# Editing a nanobody against an SDR family oxidoreductase

The target is an oxidoreductase of the short-chain dehydrogenase/reductase (SDR) family. The site is a helical face and its neighbouring loops.

Target sequence: MTGSTGRVAIITGSESGIGRAIAVALAEQGCDVGITWYRDEAAGQATAEEVRSLGRRAEVRHLDLTRLPQAADVVDELAESLGGVDVLVNDAGTGHVTPLLDLDLATWRTVLATDLDGAFLCLQRAARRMVAAGRGGRIVNITSVHEHQPRVGAAAYCAAKGGLGLLTRVAAIELAEHGITVNAVAPGEIATPMTGQEDEDPTGPGHERPGVPLRRPGDAREVAAVVAFLASAAAGYVTGASWAVDGGMLQMGPMAGSHLDSDDWRRP

Starting nanobody: QVQLQESGGGLVQAGGSLRLSCAASGSLSSFRAVGWYRQAPGKQREFVAISVKERASYAGSVKGRFTISRDNAKNTVYLQMNSLEPEDTAVYYCNVTTDDKTYWGQGTQVTVSA

Numbering is sequential along each chain, without an antibody scheme. All structures and binding effects here are computed, not measured. Each variant edits the reference, the best nanobody so far.

Variant 1. What does T97H+D100S do? In CDR3, T97 rests on target A43 and D100 on target P193. Prediction: affinity falls sharply. H97 lies against target A42 and A46, S100 only grazes the target, and binder A33, Y37 and T102 lose packing. The ring may be too bulky for this helical face.

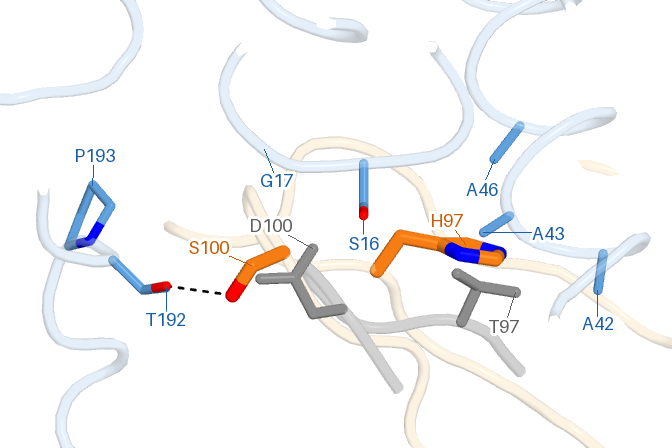
T97H+D100S near target A42, A43, A46 and P193, with old side chains gray, new ones orange and target residues blue. In every panel, a dashed line is a polar contact in that particular model; some don't hold up in repeat predictions, and the text doesn't count them.

Variant 2. How does R32L+D100L fare? R32 in CDR1 forms a salt bridge with target E50 and hydrogen bonds to T47 and the E15 and A43 backbones; D100 touches target P193. Prediction: the pair is very harmful. No reliable binding geometry emerges. Leucine cannot supply arginine's polar bonds, a plausible cause.

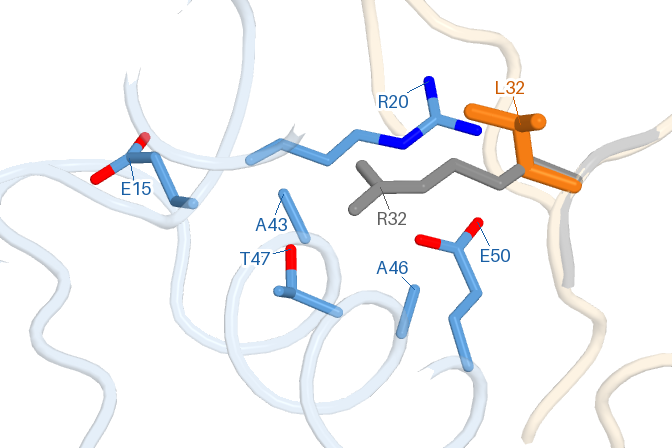
R32L, overlaid on the reference pose, near target E15, A43, T47 and E50.

Variant 3. What follows from S57L+D100G? S57 in CDR2 hydrogen-bonds to target E49 and R52, while D100 meets target P193. Prediction: affinity drops steeply. The nanobody's placement becomes uncertain, perhaps because leucine puts hydrocarbon where two charged residues had a hydroxyl partner.

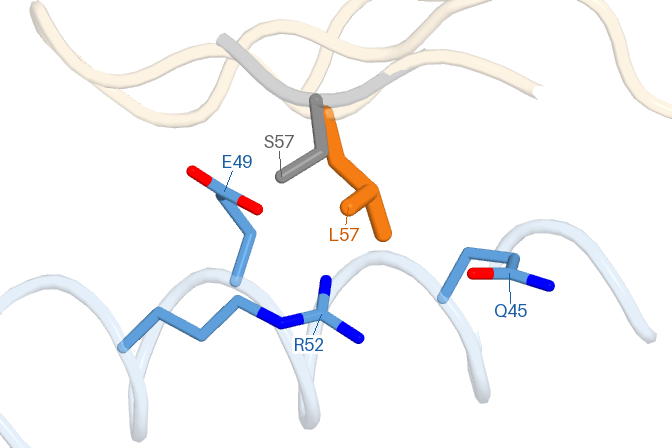
S57L, overlaid on the reference pose, near target Q45, E49 and R52.

Variant 4. What about S30R+V52T+D100S? S30 in CDR1 has no stable partner, V52 in CDR2 leans on target E49, and D100 on target P193. Prediction: affinity rises, and this becomes the reference. R30 forms a salt bridge with target E198, T52 stays on E49, and S100 brushes P193 and E198. Adding positive charge and removing negative charge probably suits this acidic loop, though no edit is isolated.

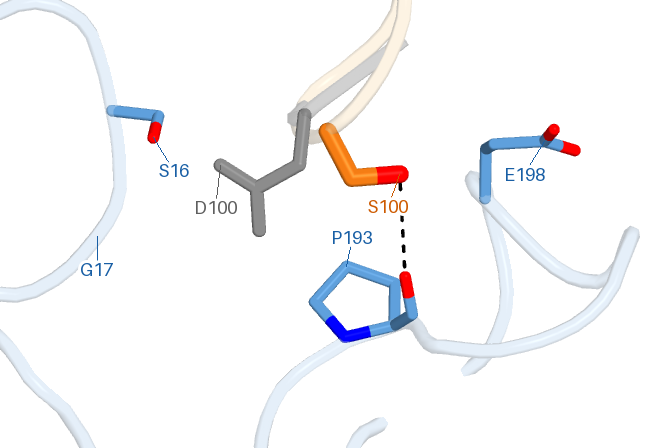
D100S near target S16, G17, P193 and E198.

Variant 5. How does I50L+E54Q+S57G compare? Within CDR2, I50 covers target Q45, A46 and E49, E54 skims S53, and S57 hydrogen-bonds to E49. Prediction: the combination is harmful. L50 and Q54 keep the same partners, but G57 loses the bond, and binder R32 and A33 leave target A46. The missing hydroxyl or leucine's different branching could be responsible.

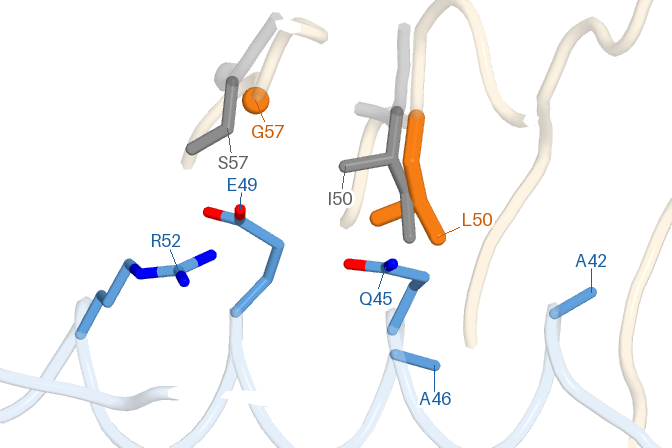
I50L+S57G near target Q45, A46, E49 and R52.

Variant 6. What happens with E54S+R55S? E54 hardly reaches target S53. R55 forms a salt bridge with target E49 but also presses against positively charged R52. Prediction: the pair is helpful and is carried forward. S54 remains peripheral, while S55 and the binder's A56 backbone hydrogen-bond to target E49. Relief of repulsion and a closer fit may outweigh the lost salt bridge.

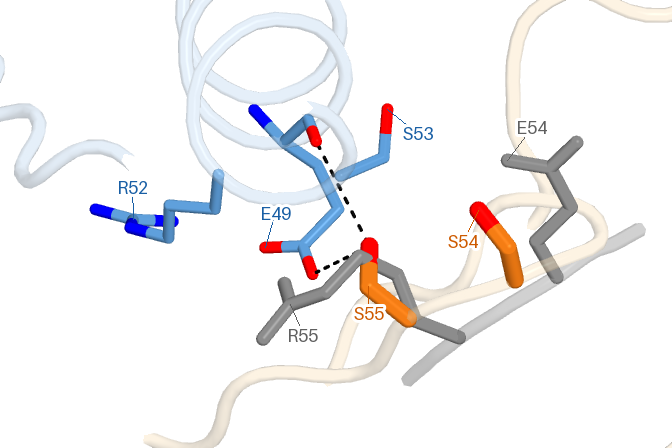
E54S+R55S near target E49, R52 and S53.

Variant 7. What does T98R+T102Q change? In CDR3, T98 has no lasting contact, and T102 hydrogen-bonds to target D40 and rests on A42. Prediction: affinity falls greatly. R98 gains a salt bridge with target D199, but Q102 loses the D40 bond, and binder T97 and D99 lose packing. The longer side chains may displace the loop.

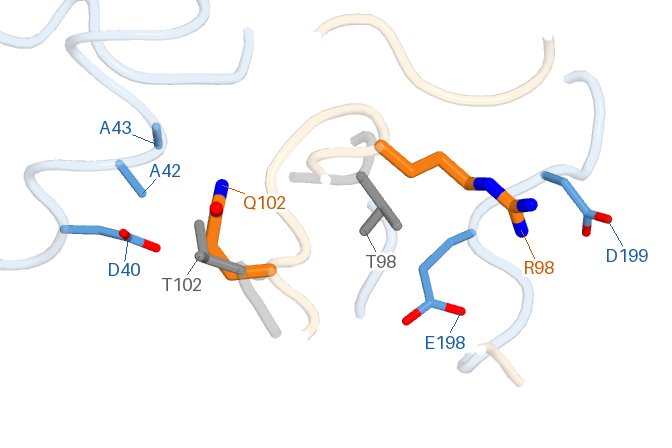
T98R+T102Q near target D40, A42 and D199.

Variant 8. Where does T97V+T98S lead? T97 sits on target A43 and A46; T98 still lacks a partner. Prediction: affinity rises, giving a new reference. V97 spans target A42, A43 and A46, S98 touches E198, and binder R30 pairs with target D199. Valine swaps threonine's hydroxyl for a methyl, which likely suits the alanine patch, although S98 may contribute.

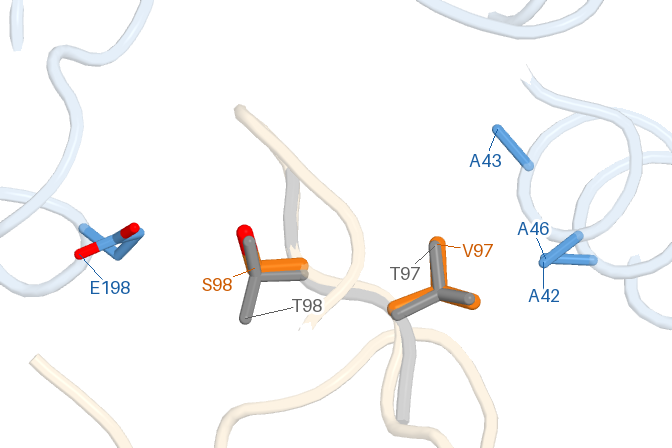
T97V+T98S near target A42, A43, A46 and E198.

Variant 9. How does S57D+V97I+Y103F perform? S57 bonds to target E49 and R52, V97 covers the alanine patch, and Y103 in CDR3 hydrogen-bonds to target E198. Prediction: these edits are harmful together. D57 pairs with target R52 but faces like-charged E49. I97 retains the alanines, F103 touches target T195, and both binder 103 and S100 lose their bonds to E198. Repulsion and lost hydrogen bonds are both plausible causes.

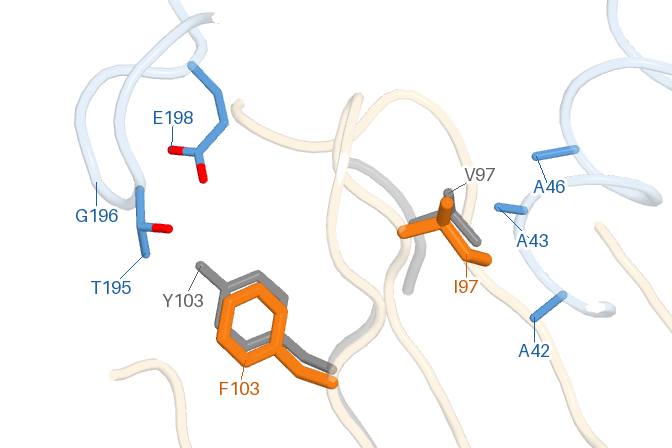
V97I+Y103F near target A42, A43, A46, T195 and E198.

Variant 10. What is the effect of V97L+S98R? V97 contacts target A42, A43 and A46, and S98 contacts E198. Prediction: a large fall in affinity. R98 forms a salt bridge with target E198, but L97 loses A46. Binder D99 loses its salt bridge to target R20, and binder S100 its bond to E198. Extra bulk again seems to disturb CDR3.

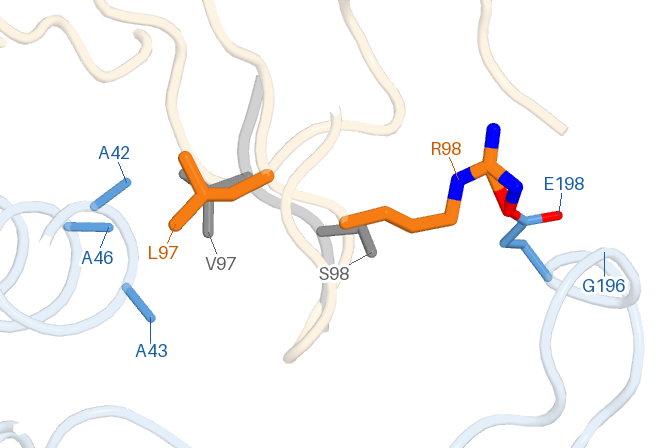
V97L+S98R near target A42, A43, A46 and E198.

Variant 11. What comes of R30Y+I50K? R30 pairs with target D199, and I50 lies across target Q45, A46 and E49. Prediction: the pair is strongly harmful. The modelled complex is too uncertain to assign contacts. Removing a salt bridge or burying lysine's charge could each explain this.

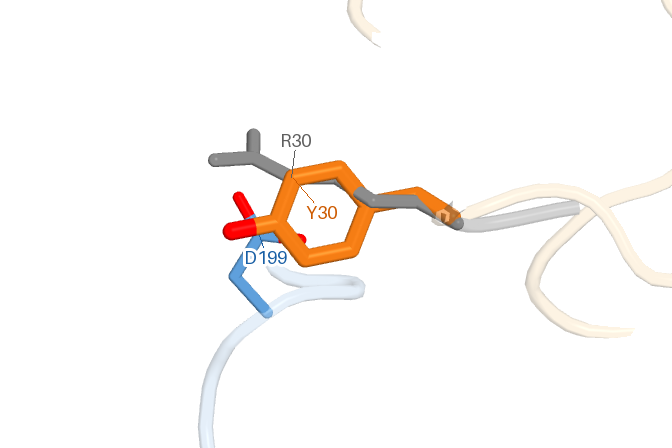
R30Y, overlaid on the reference pose, near target D199.

Variant 12. What about I50V+S100G+T102S? I50 touches target Q45, A46 and E49; S100 touches P193 and bonds to E198; T102 bonds to D40 and touches A42. Prediction: the set is harmless, with affinity about level, and the reference stays. V50 loses target A46, G100 makes little contact, and S102 keeps only the D40 bond. A new bond from binder D99 to the target's G17 backbone may compensate.

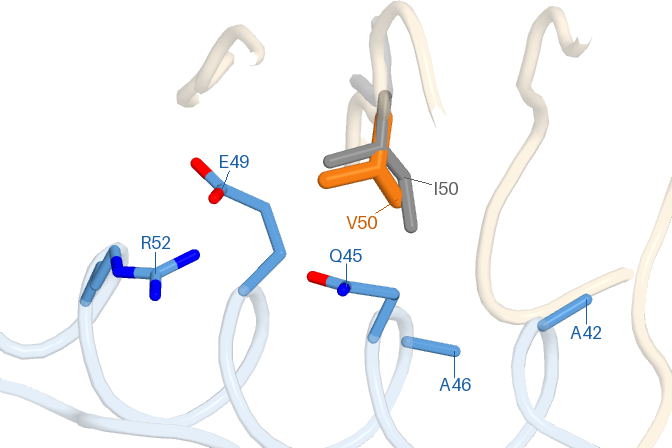
I50V near target Q45, A46 and E49.

Variant 13. How does S57N+S100A fare? S57 hydrogen-bonds to target E49 and R52, and S100 to target E198 while touching P193. Prediction: affinity falls. A100 packs against target P193, M194 and E198. N57 loses both bonds, and binder A56 its backbone bond to E49. Since variant 12 tolerates losing the hydroxyl at 100, position 57 is the likelier cause.

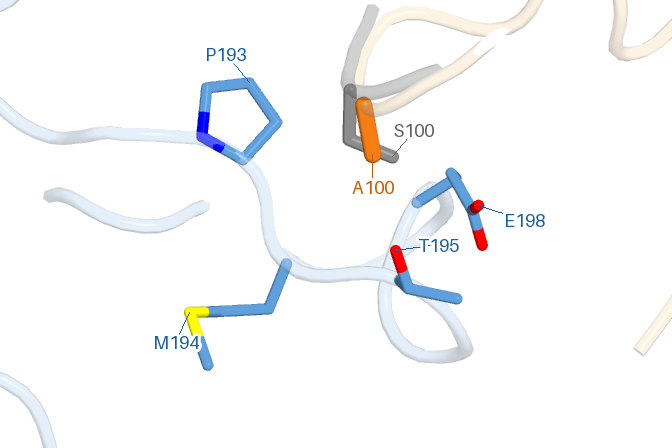
S100A near target P193, M194 and E198.

Variant 14. What does T52V+V97R do? T52 rests on target E49, and V97 on the alanine patch. Prediction: affinity drops heavily. No dependable pose is found. The starting design accommodates V52, so suspicion falls on the long, charged arginine facing the alanines.

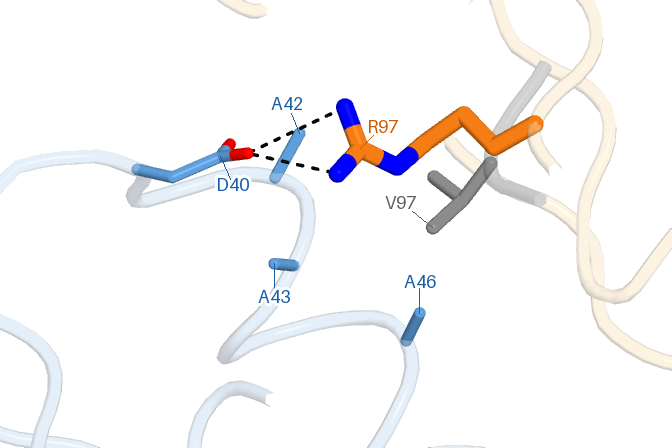
V97R, overlaid on the reference pose, near target D40, A42, A43 and A46.

The best design overall is variant 8, carrying S30R+V52T+E54S+R55S+T97V+T98S+D100S. Its modelled interface is confident, and its predicted affinity is far above the start's.

Final nanobody: QVQLQESGGGLVQAGGSLRLSCAASGSLSRFRAVGWYRQAPGKQREFVAISTKSSASYAGSVKGRFTISRDNAKNTVYLQMNSLEPEDTAVYYCNVVSDSKTYWGQGTQVTVSA

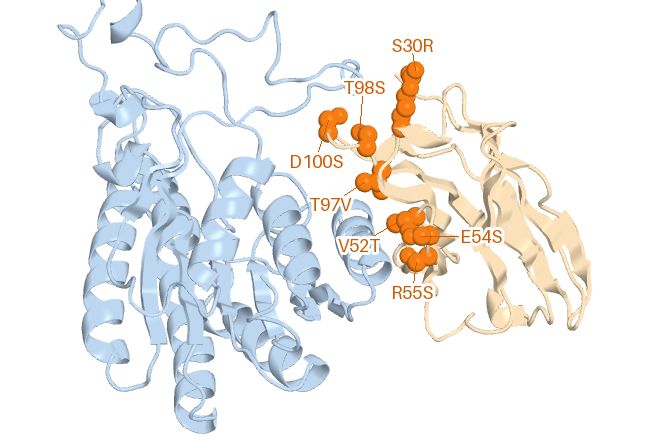
The final complex, with the target pale blue, the binder pale orange and side chains changed from the start as orange spheres.

What does this target want from a binder? Edits always came in groups, so preferences at single positions are inferences. The predictions favor a compact hydrophobic residue, valine, at binder 97 over target A42, A43 and A46. Isoleucine or valine at 50 and framework Y37 and F47 cover more of that helix. Around target E49 and R52, they favor small hydroxyl side chains at binder 52, 55 and 57.

The favored charge pairs are binder R30 with the target's E198/D199 loop, binder R32 with target E50, and binder D99 with target R20. Binder 100 appears best small and uncharged, threonine or serine at 102 bonds to target D40, and Y103 offers a hydroxyl to target E198.

The predictions argue against anything larger than valine at 97, arginine at 98, lysine at 50, and replacing R32 or S57. A new salt bridge appears to be a poor trade when it costs neighbouring contacts.